# Substitutions in a minibinder against Meiotic coiled-coil protein 1

The target was Meiotic coiled-coil protein 1 from Nototheniidae.

Target sequence: MAGVMRLLVILEEDSRIKLELPNGIPSSVDEVIQEIKNFCGLTNDIRLQYKDADFGTWVNLTSTSELKDLATLKVINVVPSDFILRASGILCG

Starting binder sequence: SEEEEARVLRRLRAHAEAHPQYFQVGGMSESQLENRAEAVAHQSLQELAAADEEIRRMVARGERRYLRRALREILLERMREAAQ

The predicted pose of the binder on its target:
């Protein structure tokens, strides 16, 4: 059967959680994001980064082909576009 | 001071109680509750700092870690109650 996918999810420098995806790796990054949001009770949009072995740095996760069991993912909070535009004053004025 | 701390904790508790969806935790193990409380504390502190000037000032002067941990404790206690 498909194995449980285990993830270490970094929220902040000193804040990490362990997640298990019982049905293995979802077919898309959006599904991975939804699983994380659903488990964590998060409502805001997020993006994910993984640490690329070849470059040794965090890069955006755009395909689940980069995910392996025991992967480490970093959460990037996305500020809603409407909030950014209002805070900057561009659309309001 | 103890009075300022009590006021801050009341604000954190009020924020948590205003979000009942955080406590929909049926079937979660203790380890899952701990991870959820950590994640929710992270997100909810961001929201609270955007809405509350006192919290925003505390974050600006470097007290984010204290606030997150206090909020995590409040959330976890409530999540444990809800999971029973």
């Amino acid at each position: 059967m498909a194995g449980v996918m285990r993830l270490l999810v970094i929220l902040e420098e000193d804040s990490r959680i362990k997640l298990e995806l019982p049905n293995g790796i979802p077919s898309s990054v959006d599904e991975v994001i939804q699983e994380i949001k659903n488990f964590c009770g998060l409502t805001n949009d997020i993006r994910l980064q993984y640490k690329d072995a070849d470059f040794g740095t965090w890069v955006n996760l755009t395909s689940t082909s980069e995910l392996k069991d025991l992967a480490t993912l970093k959460v990037i909070n996305v500020v809603p576009s409407d909030f950014i535009l209002r805070a900057s004053g561009i659309l309001c004025g | 001071s103890e009075e300022e701390e009590a006021r801050v904790l009341r604000r954190l508790r009020a924020h948590a109680e205003a979000h009942p969806q955080y406590f929909q935790v049926g079937g979660m193990s203790e380890s899952q509750l701990e991870n959820r409380a950590e994640a929710v504390a992270h997100q909810s502190l961001q929201e609270l700092a955007a809405a509350d000037e006192e919290i925003r000032r505390m974050v600006a002067r470097g007290e984010r870690r204290y606030l997150r941990r206090a909020l995590r404790e409040i959330l976890l206690e409530r999540m444990r109650e809800a999971a029973q």

All structures and changes in binding were predicted by computation, and none was checked by measurement.

## Design 1: R36M and E38R

Together, R36M and E38R in binder helix 2 were expected to reduce affinity greatly. R36 had hydrogen-bonded to the backbone of target F39 and rested against target C40, while E38 had hydrogen-bonded to target S15 and lain against it and I17. The variant could not be placed reliably on the target, and this design alone could not divide the blame. The starting sequence remained the running best.

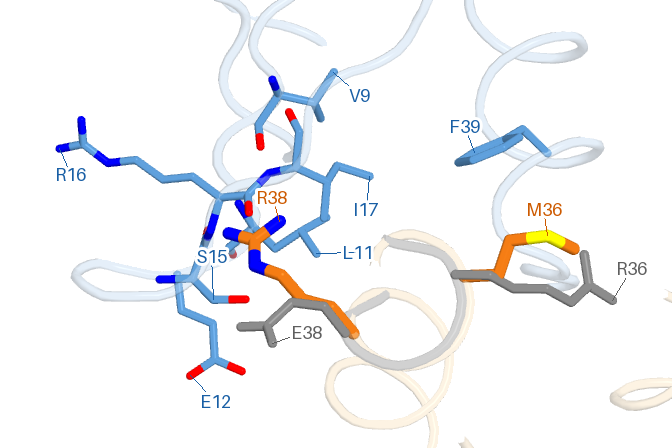
R36M and E38R laid onto the earlier pose near target S15, I17 and F39, with old side chains gray, new ones orange and target residues blue. These views use one predicted model apiece and draw its polar contacts as dashes; the discussion ignores those that don't recur across predictions.

## Design 2: E38R

E38R alone was predicted to be very damaging and was dropped. Again no dependable binding arrangement emerged, so this substitution was enough to cause a large loss without R36M. A longer, positive side chain probably could not replace the glutamate's hydrogen bond to target S15 or its fit beside I17.

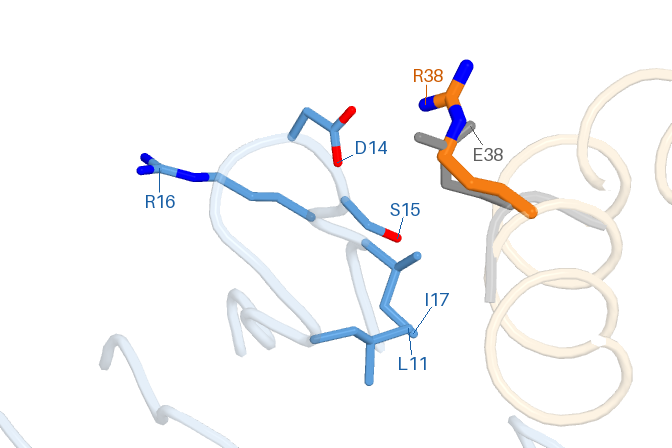
E38R with target S15, R16 and I17.

## Design 3: Q32L

Q32L in helix 2 made the design less likely to bind, by the model, and was not kept. Q32 had leaned on target F39, whereas the leucine variant had no trustworthy placement. Leucine usually suits an aromatic neighbour, so the glutamine's polar end may have mattered, although its contacts did not show how.

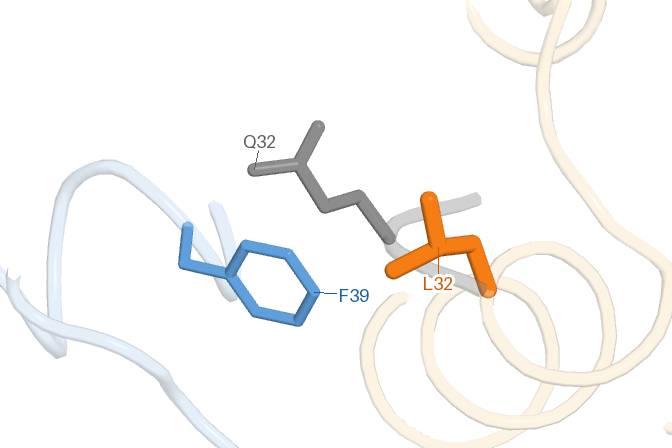
Q32L beside target F39.

## Design 4: Y22F

Predicted binding was improved by Y22F in a binder loop, and this design became the running best. Both rings only grazed target G41. Elsewhere, binder V40 gained contact with G41 and binder Q43 gained a hydrogen bond to the backbone of target N44, while binder N35 lost contact with target F39. Removing the hydroxyl may have acted indirectly, by letting helix 2 settle differently.

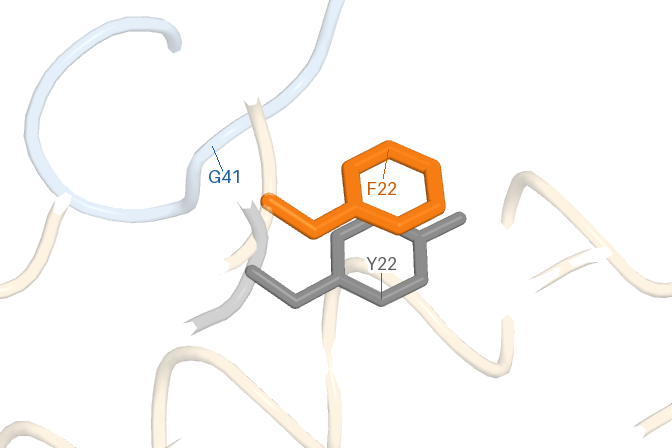
Y22F near target G41.

## Design 5: M28F and A39G

The pairing of M28F in a loop with A39G in helix 2 was expected to enhance affinity, and both joined Y22F in the running best. M28 had scarcely reached target F39, but F28 packed against it. A39 had rested on target C40, whereas G39 only brushed target L11, I17 and C40.

Binder N35 gained contact with target K18 and F39, and binder R36 with F39. R36 lost its contact with target C40 and a hydrogen bond to the backbone of target N38, and binder Q21 left target T43. Aromatic pairing and a closer approach of the helix were both plausible causes, which this design could not separate.

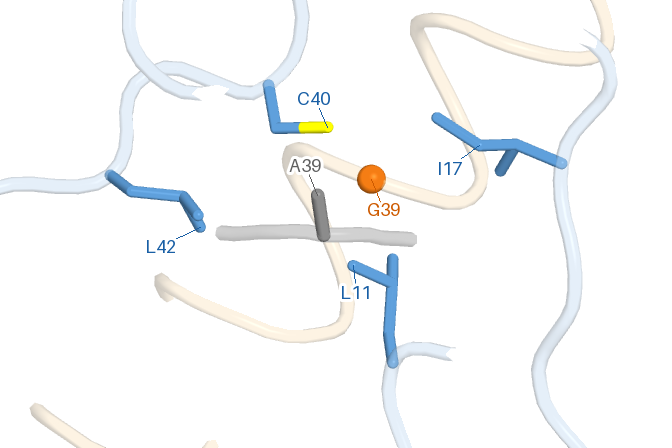
A39G among target L11, I17, C40 and L42.

## Design 6: E38F

E38F was expected to hurt badly, so the running best stood. The glutamate's contacts with target S15 and I17 gave way to a complex that could not be modelled with confidence. Phenylalanine could not supply the same hydrogen bond, and its ring may have been too bulky for the site.

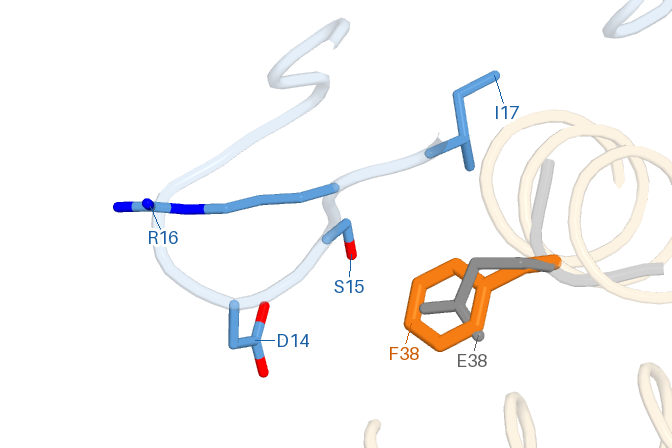
E38F with target D14, S15, R16 and I17.

## Design 7: G39Y

With G39Y, predicted binding was sharply reduced, and glycine was retained. Where G39 had made only glancing contact, tyrosine pressed against target L11, C40 and L42, and the binder shifted. Binder Q43 and Q46 gained hydrogen bonds to target N77, but Q43 lost one to target T43, and binder N35 and E38 lost packing with target K18 and S15, respectively. The large ring seemed to push helix 2 out of a better position.

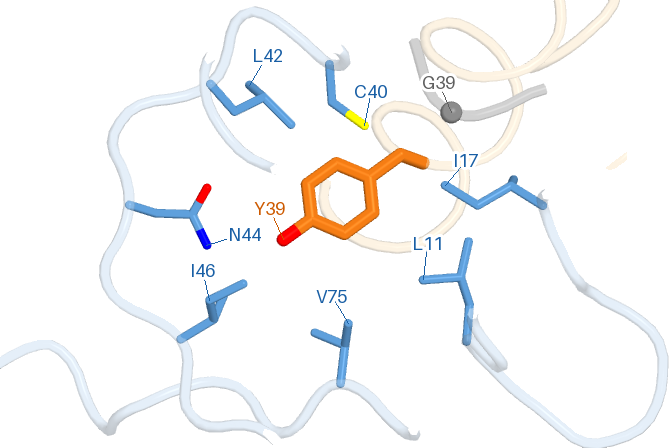
G39Y among target L11, I17, C40 and L42.

## Design 8: F28H

The loop substitution F28H was predicted to be highly damaging and was discarded. F28 had lain against target F39, but histidine kept no lasting contact with the target. This suggested that a smaller, more polar ring was a poor partner for that hydrophobic spot.

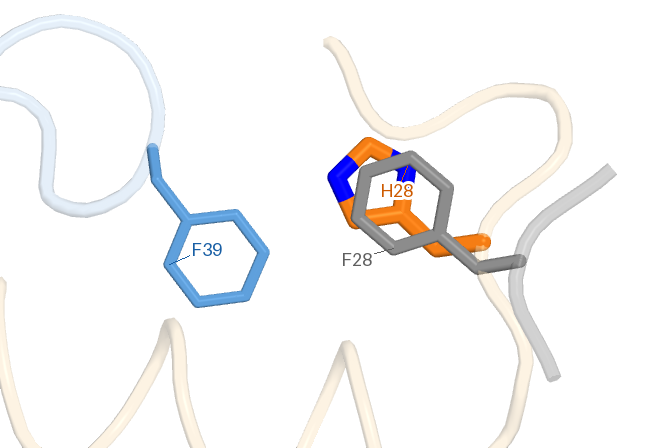
F28H near target F39.

## Design 9: R64Q

R64Q in helix 4 left the design far less likely to bind, by the model, so arginine stayed. R64 had formed a salt bridge with target E12, while glutamine found no stable partner on the target. Both the charge and the reach of arginine probably mattered at this acidic patch.

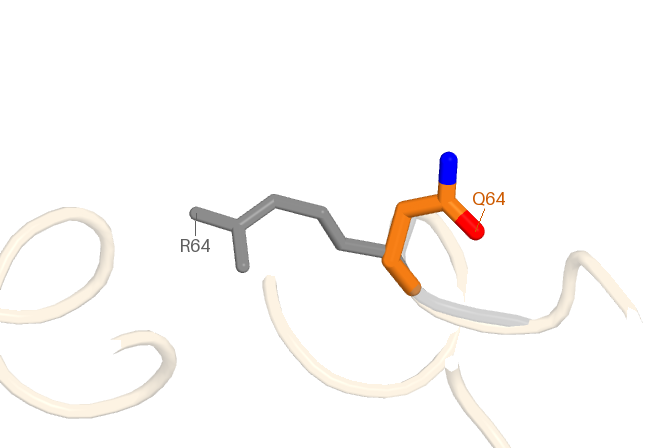
R64Q with the old binder laid onto the new pose and no target residue close enough to draw.

## Design 10: G39A

Restoring alanine with G39A was expected to reduce affinity substantially, and the running best was unchanged. Alanine made fuller contact than glycine, against target C40 and L42, and binder H42 and Q46 gained hydrogen bonds to target N77. However, binder F28 and R36 lost their packing with target F39, as did binder N35 with target K18. This reversal isolated the value of glycine with F28 present: even a methyl group appeared to hold the neighbouring residues away from the target.

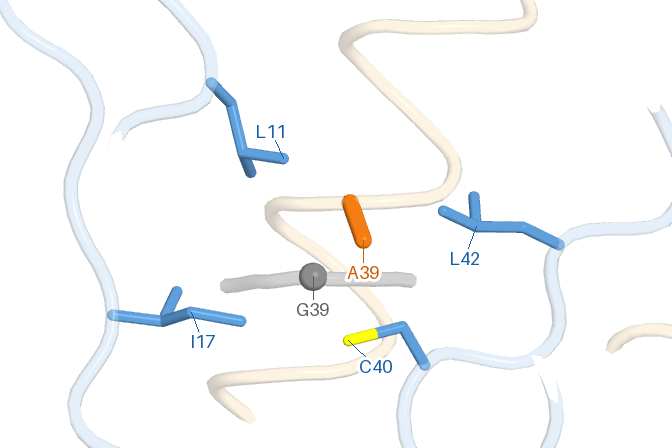
G39A with target L11, I17, C40 and L42.

## Design 11: E5M

E5M in helix 1 was expected to hurt severely and was not carried forward. Neither glutamate nor methionine touched the target consistently, so the contacts did not explain the result.

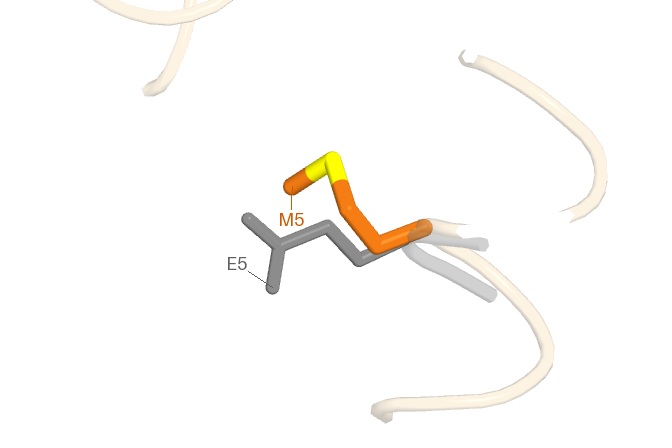
E5M, with no target residue near enough to be drawn.

## Design 12: E38L

Predicted binding was reduced by E38L, which was set aside. Leucine kept the contact with target I17 but lost the packing and hydrogen bond with S15. Gains elsewhere included a salt bridge from binder R64 to target D14, and losses included the hydrogen bond from binder H42 to target E12. The penalty was milder than with arginine or phenylalanine, but all three results pointed to a preference for a hydrogen-bond acceptor beside target S15.

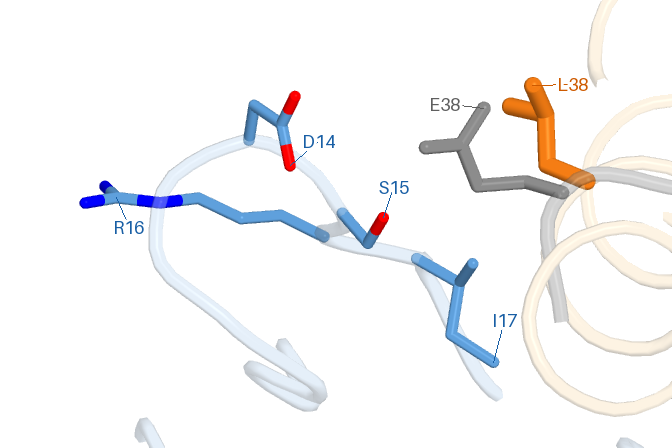
E38L beside target S15, R16 and I17.

## Design 13: E47D

E47D in helix 2 was predicted to be advantageous and entered the running best. E47 had hydrogen-bonded to target T43, which the shorter aspartate hardly reached. Binder Q43 meanwhile gained a hydrogen bond to the T43 backbone. Shortening the acid may have left Q43 room for a more useful interaction.

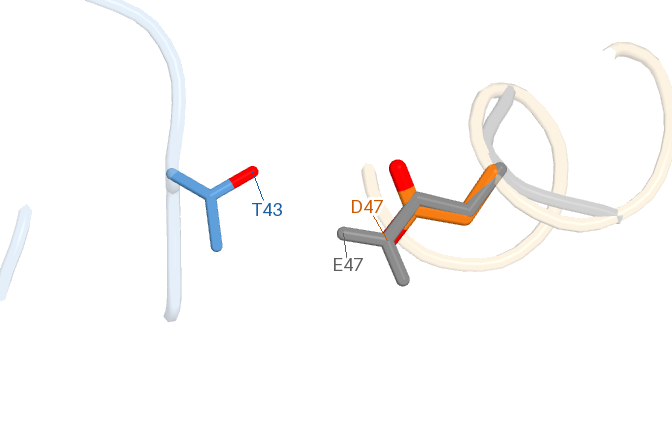
E47D near target T43.

## Design 14: Q46L

Q46L in helix 2 was expected to reduce affinity and was not adopted. Glutamine had lightly touched target N44 and N77, and leucine only skimmed N77. A hydrophobic group may have suited this polar edge less well, though such faint contacts offered little evidence.

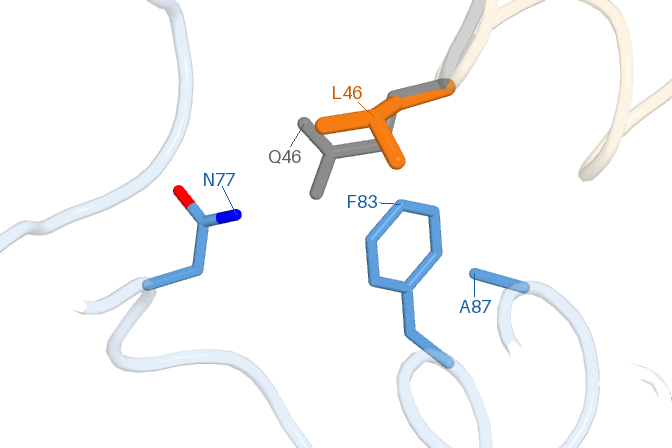
Q46L with the old binder laid onto the new pose, near target N77, F83 and A87.

## Design 15: N35Q

N35Q in helix 2 was predicted to be tolerated, with binding about unchanged, and the running best kept asparagine. Both amides lay against target I17, K18 and F39 and hydrogen-bonded to the K18 backbone. The site apparently had room for an extra methylene.

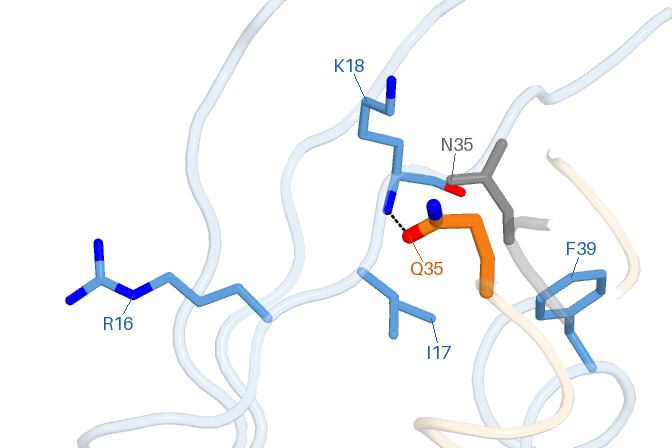
N35Q among target I17, K18 and F39.

## Design 16: Q43M

Q43M in helix 2 greatly reduced predicted binding and was rejected. Glutamine had contacted target G41 and L42 and hydrogen-bonded to both the side chain and backbone of target T43. Methionine retained only the L42 contact, and binder E38 and R68 lost packing with target S15 and E12, respectively. The amide's hydrogen bonds probably helped to anchor the helix.

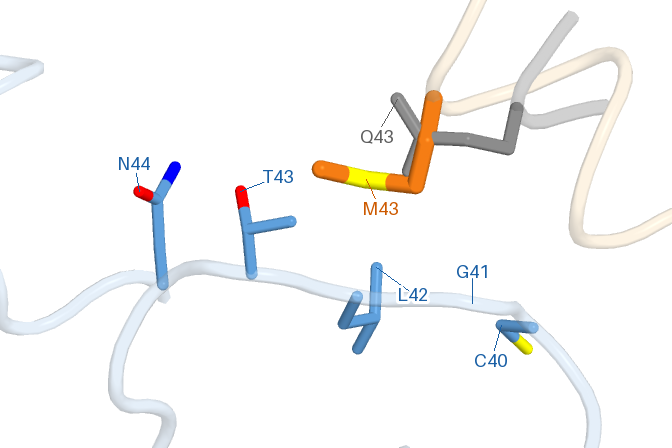
Q43M with target G41, L42 and T43.

## The overall best: Y22F, M28F, A39G and E47D

Design 13 was the overall best. It was far more likely to bind than the starting design, by the model, and its interface was predicted with confidence.

Final binder sequence: SEEEEARVLRRLRAHAEAHPQFFQVGGFSESQLENRAEGVAHQSLQDLAAADEEIRRMVARGERRYLRRALREILLERMREAAQ

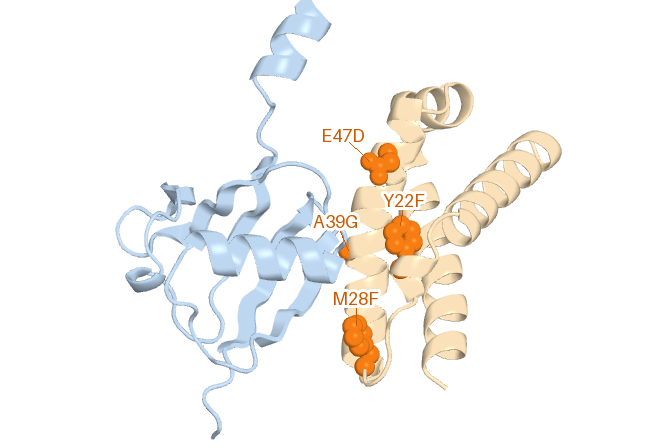
The whole final complex, with the target pale blue, the binder pale orange and side chains that differ from the start as orange spheres.

## What this target wants from a binder

The predictions favored a closely seated helix 2, with glycine at binder position 39 facing target L11, I17 and C40. Around it they favored side chains that both packed and hydrogen-bonded: asparagine or glutamine at 35 for the target K18 backbone, glutamate at 38 for target S15, and glutamine at 43 for target T43. Binder R36, V40 and H42 also hydrogen-bonded to target F39, C40 and E12, respectively, but were never varied alone.

Beyond that helix, the models favored phenylalanine at binder position 28 against target F39, and positive charge on helix 4 opposite target E12 and D14. Binder R64, R65 and R68 supplied that charge, though only R64 was tested. At the margins, binder F22 and D47 were preferred despite little direct contact.

The predictions argued against adding bulk at binder position 39, putting a polar ring at 28, removing the charge at 64, or placing hydrophobic residues at 32, 38, 43 or 46. E5M was also disfavored, so a position without target contacts was not necessarily free to change.